A binder for this site has to cover exposed hydrocarbon while finding partners for the polar groups mixed in with it. The target, UPF0102 protein NIES2104_25560 from Cyanophyceae, presents a leucine-rich helix beside aromatic strand residues, with glutamines, charged side chains and open backbone close by.

Target sequence: MDLPNSTSDLGTLGETFVAEWLQSQGAIVLAHQWNCRSGELDLVVKTADEIIAFVEVKTRSRGNWDSDGALSITLTKQRKILTAAQLFLLKHPEFENLPCRFDVALVRYTKKRGNPPTPATSPHLTKNQFSLQDYICNAFD

The starting design is a 67-residue minibinder with two helices: QRAALSEAQFDRFSSAFEEFLDWQFDRLGEERGLSEEEALRAFLRNFSRDARAALREFRRLLEEAEQ

The predicted pose of the binder on its target:
Amino acid sequence: MDLPNSTSDLGTLGETFVAEWLQSQGAIVLAHQWNCRSGELDLVVKTADEIIAFVEVKTRSRGNWDSDGALSITLTKQRKILTAAQLFLLKHPEFENLPCRFDVALVRYTKKRGNPPTPATSPHLTKNQFSLQDYICNAFD
Amino acid sequence: QRAALSEAQFDRFSSAFEEFLDWQFDRLGEERGLSEEEALRAFLRNFSRDARAALREFRRLLEEAEQ
């Protein structure tokens, strides 16, 4: 049994970490993993300043972020995020008149040294293993 | 002030709105002589304004269809 290395497992935990960090900053989480046919929004929040932020979360378990940070999000992905954001606003017209932005959160997960590598009994991931490397407002401008 | 759409209302309108958005995005590029990348950047830069305009236009079209 492999350790939880799948992007979906770490990705979801990284998104939860960012959501909790945003809440500590006064934001309200409006949606997590909000899906439509053309795309997915990782997080949708309303900031303390009454801005709707669509937050893309990128979680890495290896090395440091190099040139792959916010710049690694392809134009195709950005278009899907754009479409999903507009569909979110269609469903939630109460937010239509608030300013919106697109943010990117860069999250690092660090495996603890010395943990036994027993996949069947792997330790639970903890919040102490996640760190926010960067949070980029208006990342797609 | 408008309330959130029910799941059934959203399901009914989401495909039509997505098609409307694709059509509008393509027209933006065509009318302004922009590449796909340039059109995307322009829309992202002005998202709050342009998204609001698209929503108003789509809802207007829906109201006309209900009459």

The structures and outcomes here are all predictions, with no binding measurement behind them. Each mutant is made from the best design so far, called the working design, and compared with it. Edits are always to the binder.

The first mutant changes phenylalanine 25 to arginine, leucine 40 to isoleucine and leucine 55 to isoleucine, and scores about level with the start, which is kept. On helix 1, a ring lying against target Arg79 becomes a positive charge beside a positive charge, and binder Asp22 loses its salt bridge to that arginine. Both helix 2 isoleucines retain most of the leucines' contacts. Any repulsion is apparently small or offset.

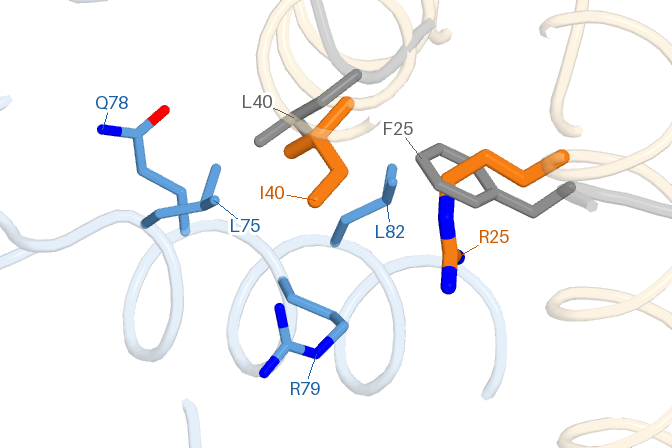
Leucine 40 to isoleucine and phenylalanine 25 to arginine, with old side chains gray, new ones orange, and target Leu75, Gln78, Arg79 and Leu82 blue. Throughout, dashed lines are the polar contacts of just the one model drawn; the discussion ignores those that don't recur across predictions.

Leucine 40 to alanine, on its own, scores far below the working design. The leucine rests on target Leu75 and Arg79; with alanine, the binder cannot be placed reliably. A single methyl group probably leaves too much of this patch uncovered.

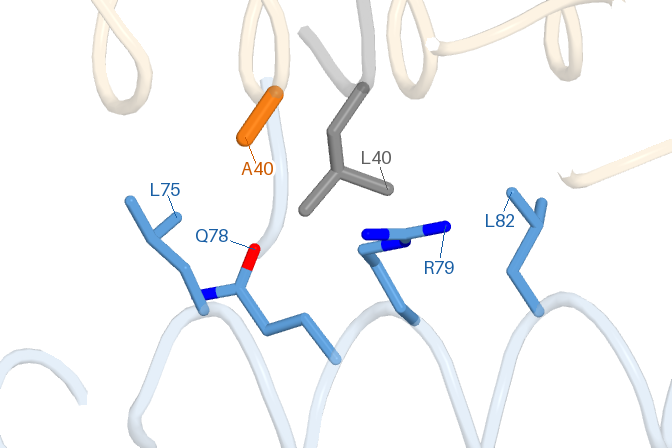
Leucine 40 to alanine, beside target Leu75, Gln78, Arg79 and Leu82.

Alanine 4 to proline with phenylalanine 43 to tyrosine scores above the working design, and both edits are carried forward. In the binder's opening loop, Pro4 settles against target Glu94, which alanine only grazed. On helix 2, Tyr43 preserves the ring's contacts with target Leu82 and Gln86 and adds a hydrogen bond to that glutamine. A stiffer loop or a satisfied amide could each help, and the pair does not separate them.

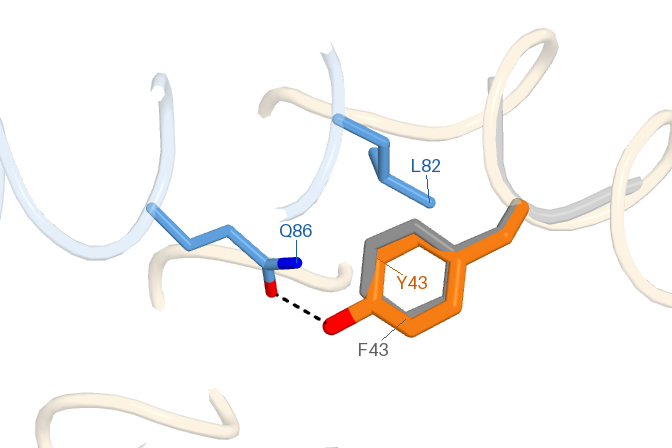
Phenylalanine 43 to tyrosine, with target Leu82 and Gln86.

Combining serine 15 to alanine with leucine 55 to isoleucine leaves the score about unchanged, and neither is kept. Binder position 15, on helix 1, trades a hydrogen bond to target Arg37 for simple packing. Binder Ile55 stays on target Leu89 and Leu90 but no longer reaches Glu96. Neither lost contact appears essential here.

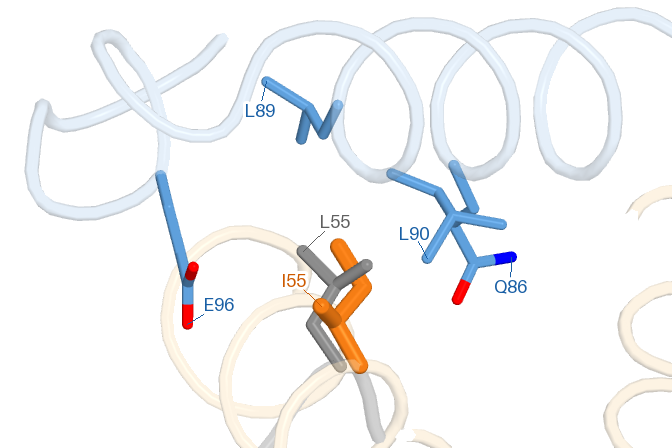
Leucine 55 to isoleucine, near target Leu89, Leu90 and Glu96.

A mutant with arginine 2 to proline, leucine 21 to valine and leucine 44 to threonine scores below the working design. Binder Leu44, on helix 2, touches target Leu82, Phe102 and Phe140, whereas the smaller, more polar threonine reaches only Phe140. That is a plausible cost, but there are others: the opening loop loosens from target Pro93 and Lys91, and binder position 21 shrinks, although it still meets target Gln86 and adds Thr83.

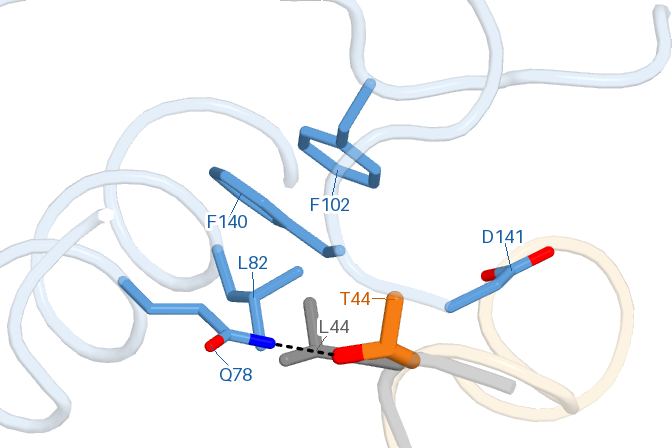
Leucine 44 to threonine, facing target Leu82, Phe102 and Phe140.

With serine 14 to tryptophan and serine 15 to glutamate, the score falls far below that of the working design. Locally, both look attractive. Binder Trp14 spreads over target Cys36, Arg37, Ser38 and Leu87, where serine made little contact, and binder Glu15 replaces a hydrogen bond to target Arg37 with a salt bridge. However, binder Glu18 leaves target Leu87, and binder Leu5 loses its backbone hydrogen bond to target Lys91. The added bulk may disturb how helix 1 sits.

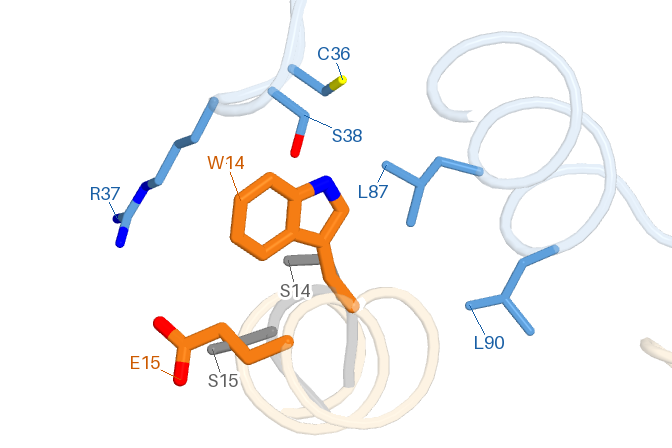
Serine 14 to tryptophan and serine 15 to glutamate, by target Cys36, Arg37, Ser38 and Leu87.

Phenylalanine 10 to tryptophan, leucine 21 to tyrosine and leucine 44 to tryptophan together score far below the working design. Binder Trp10 keeps the same target neighbors, Trp34, Leu87, Leu90 and Lys91. The other two rings extend their contacts, with binder Trp44 reaching target Ile81 and hydrogen bonding to Gln78, while the opening loop again lets go of target Lys91. The contacts do not clearly explain so large a drop, though crowding is possible.

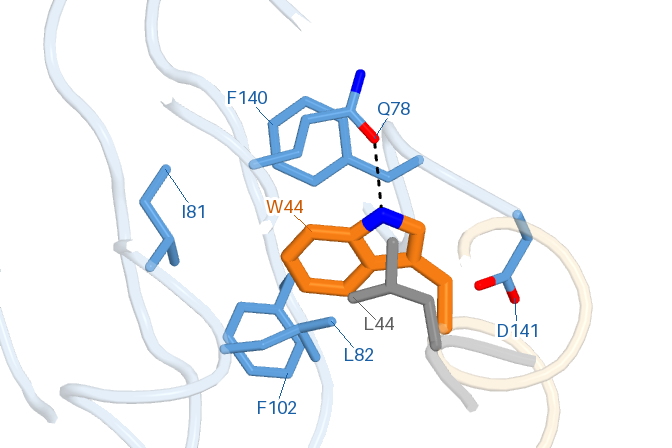
Leucine 44 to tryptophan, among target Gln78, Ile81, Leu82, Phe102 and Phe140.

Taken alone, leucine 21 to valine scores below the working design. Both side chains lie against target Gln86, so the contacts offer no explanation. Valine is shorter and generally less comfortable in a helix, which may matter in this background.

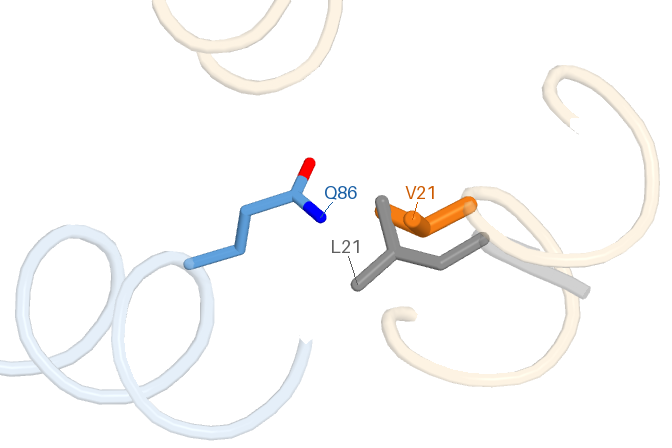
Leucine 21 to valine, next to target Gln86.

Leucine 55 to isoleucine, by itself, scores about even with the working design and is not adopted. As before, the side chain gives up target Glu96 and holds Leu89 and Leu90. Either isomer seems able to cover these two leucines.

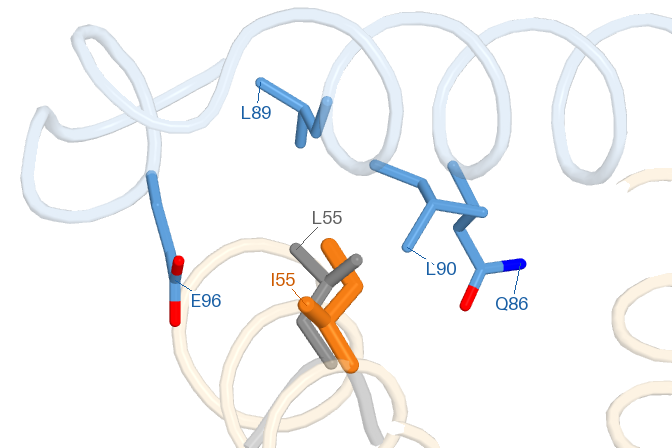
Leucine 55 to isoleucine, with target Gln86, Leu89, Leu90 and Glu96.

The mutant joining leucine 21 to valine, serine 48 to aspartate and aspartate 50 to tyrosine scores above the working design, and all three edits are carried forward. On helix 2, Asp48 keeps serine's hydrogen bond to the backbone of target Cys100 and adds packing against Pro99, while binder Arg52 gains a bond to the backbone of target Leu98. Binder position 50, previously without a steady partner, only brushes target Gln86, on which binder Val21 still rests. Since the valine alone lowered the score, the benefit presumably involves one or both of its companions.

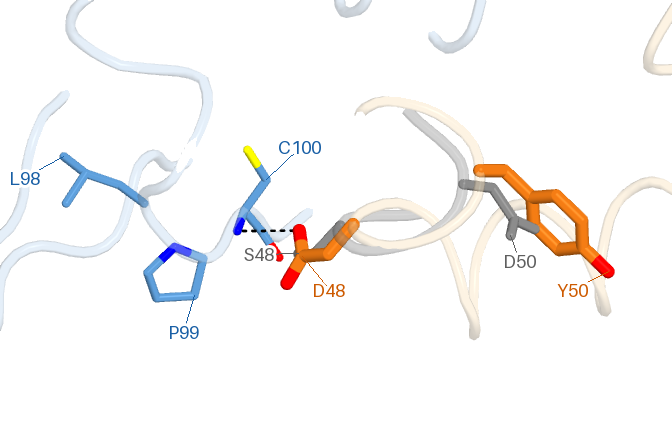
Serine 48 to aspartate and aspartate 50 to tyrosine, with target Leu98, Pro99 and Cys100.

Glutamate 18 to aspartate plus arginine 41 to serine scores below this new working design. Binder Asp18 still hydrogen bonds to target Ser38 but, one methylene shorter, no longer lies on Thr83 and Leu87. Binder Ser41 loses arginine's hydrogen bond to the backbone of target Phe140. Reach may be what is missing at either position.

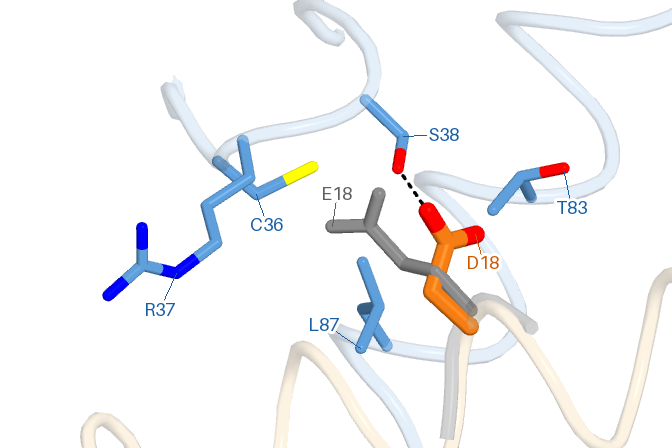
Glutamate 18 to aspartate, near target Ser38, Thr83 and Leu87.

Made in the current background, leucine 55 to isoleucine scores above the working design and is carried forward. Its own contacts change just as before, keeping target Leu89 and Leu90 and dropping Glu96. The gains are distant, where binder Glu18 now meets target Cys36 and bonds to the backbone of Arg37. A small shift in seating may be responsible; an edit's value can depend on the sequence around it.

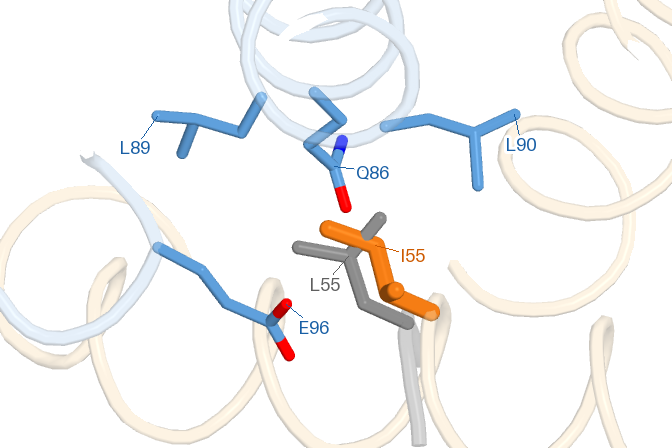
Leucine 55 to isoleucine, beside target Leu89, Leu90 and Glu96.

Changing glutamate 19 to arginine and glutamate 37 to aspartate gives much the same score, so the working design stands. Binder position 19 loses its salt bridge to target Arg37, while binder Asp37 maintains glutamate's contact with target Leu75. The bridge seems dispensable, as ion pairs competing with water often are.

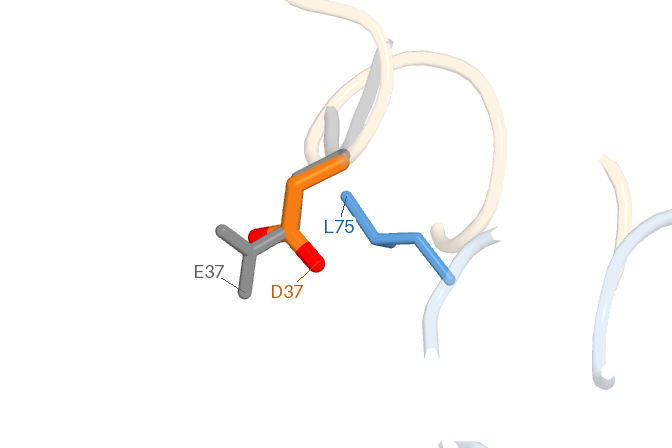
Glutamate 37 to aspartate, with target Leu75.

Aspartate 26 to asparagine with phenylalanine 47 to glutamine scores far below the working design. Binder Phe47 projects from helix 2 into a pocket between the target's helix and strands, lined by Leu82, Ala85, Gln86, Leu89, Cys100 and Phe102. Glutamine retains only Phe102, and its amide is a poor match for such oily walls. This is the likelier cause, although binder Asn26 also gives up a salt bridge to target Arg79.

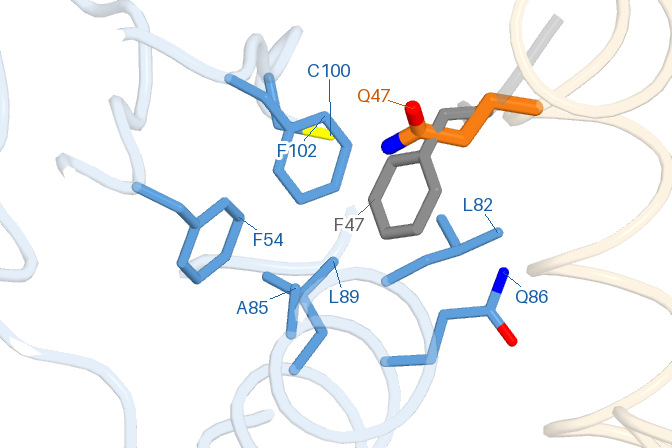
Phenylalanine 47 to glutamine, amid target Leu82, Ala85, Leu89, Cys100 and Phe102.

Pairing glutamate 37 to aspartate with leucine 40 to phenylalanine puts the score below the working design. The ring adds target Arg79 and Leu82 to leucine's partners, Leu75 and Gln78. Meanwhile binder Asp37 nearly loses target Leu75, and binder Glu18 withdraws from target Cys36 and Arg37. The aspartate was tolerated in another pairing, so suspicion falls on the ring, which may shift the binder.

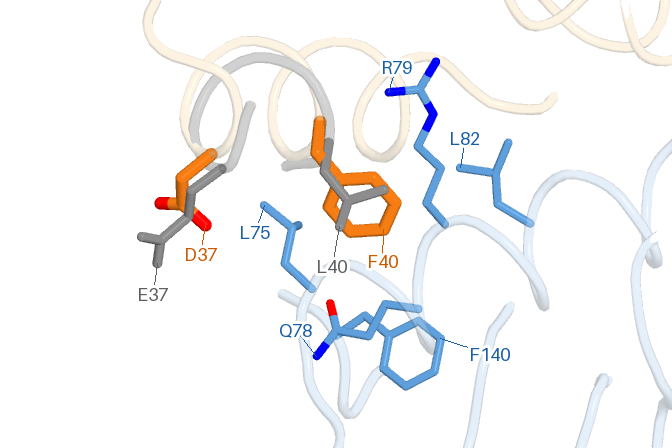
Leucine 40 to phenylalanine and glutamate 37 to aspartate, by target Leu75, Gln78, Arg79 and Leu82.

Phenylalanine 17 to tyrosine together with phenylalanine 47 to leucine scores far below the working design. On helix 1, Tyr17 covers the same target residues as before, Gln86, Leu87 and Leu90. Binder Leu47 stays in the pocket and touches target Phe54, but loses Leu82 and Ala85, and binder Asp48 loses its bond to target Cys100. The pocket may need a ring's shape as well as hydrophobicity, though the new hydroxyl could also be costly.

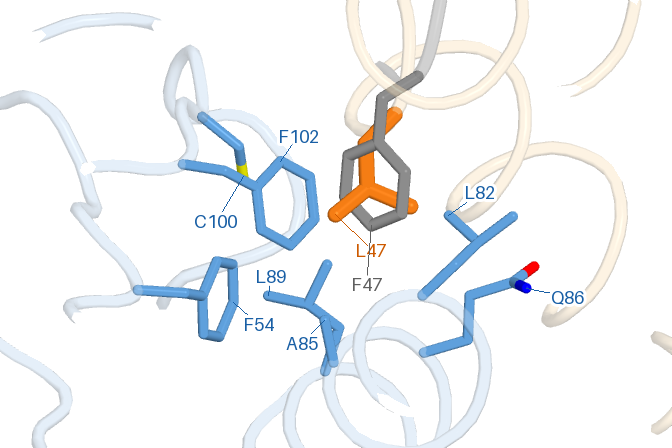
Phenylalanine 47 to leucine, with target Phe54, Leu82, Ala85, Cys100 and Phe102.

When phenylalanine 17 to arginine accompanies phenylalanine 47 to leucine, the mutant scores far below the working design. No dependable bound arrangement emerges, so new contacts cannot be read. Putting a charge over target Leu87 and Leu90 plausibly compounds the loss of the pocket's ring.

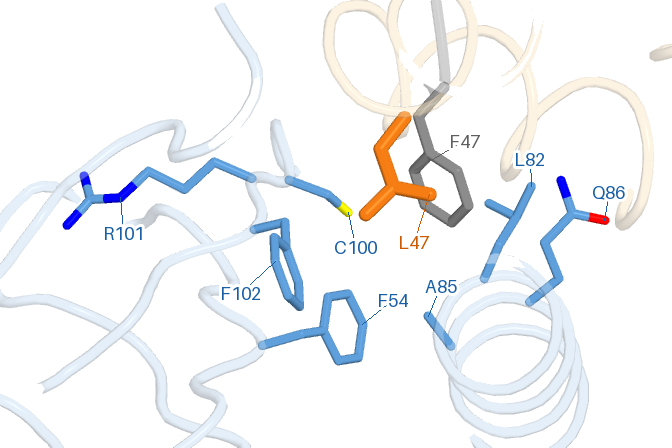
Phenylalanine 47 to leucine, near target Phe54, Leu82, Cys100, Arg101 and Phe102.

Phenylalanine 17 to tryptophan with phenylalanine 47 to serine also scores far below the working design, and the binder's placement is again uncertain. Serine would leave the pocket largely empty, while tryptophan demands more room on the target helix. Their separate effects are unknown.

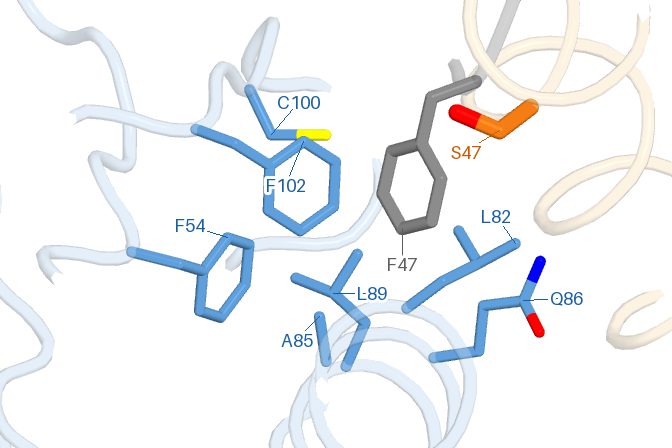
Phenylalanine 47 to serine, among target Phe54, Leu82, Leu89 and Phe102.

The best design overall carries Pro4, Val21, Tyr43, Asp48, Tyr50 and Ile55. It scores far above the start, and its interface is predicted with confidence.

Final sequence: QRAPLSEAQFDRFSSAFEEFVDWQFDRLGEERGLSEEEALRAYLRNFDRYARAAIREFRRLLEEAEQ

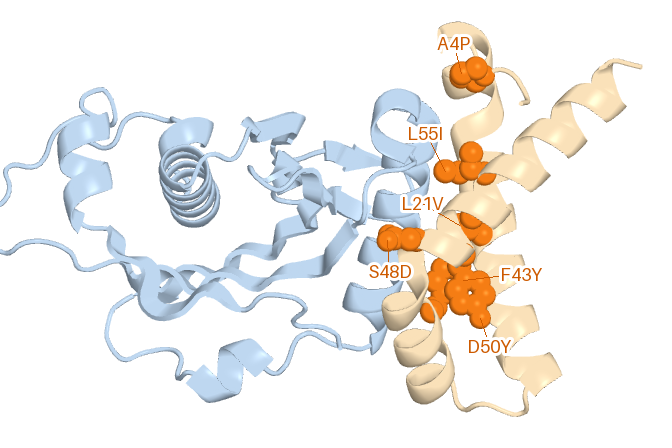
The final complex, with the target pale blue, the binder pale orange and side chains that differ from the start as orange spheres.

The predictions favor a closely fitted hydrophobic center. Binder Phe47 fills the pocket beside target Phe102, and binder Phe17 covers target Leu87 and Leu90. Every mutant replacing either scores far lower, although neither was edited alone. Around them, medium aliphatic side chains suit binder positions 40, 44 and 55, and binder Phe10 extends the cover to target Lys91.

At the margins, the favored design uses polar groups with enough reach: binder Glu18 to the target loop at Arg37 and Ser38, binder Tyr43 to target Gln86, and binder Asp48 and Arg52 to the target backbone from Glu96 to Cys100. The predictions argue against small or polar replacements at binder positions 40, 44 and 47, and against adding large rings merely to touch more surface, since mutants with new aromatics at binder positions 14, 40 or 44 gain local contacts yet score lower.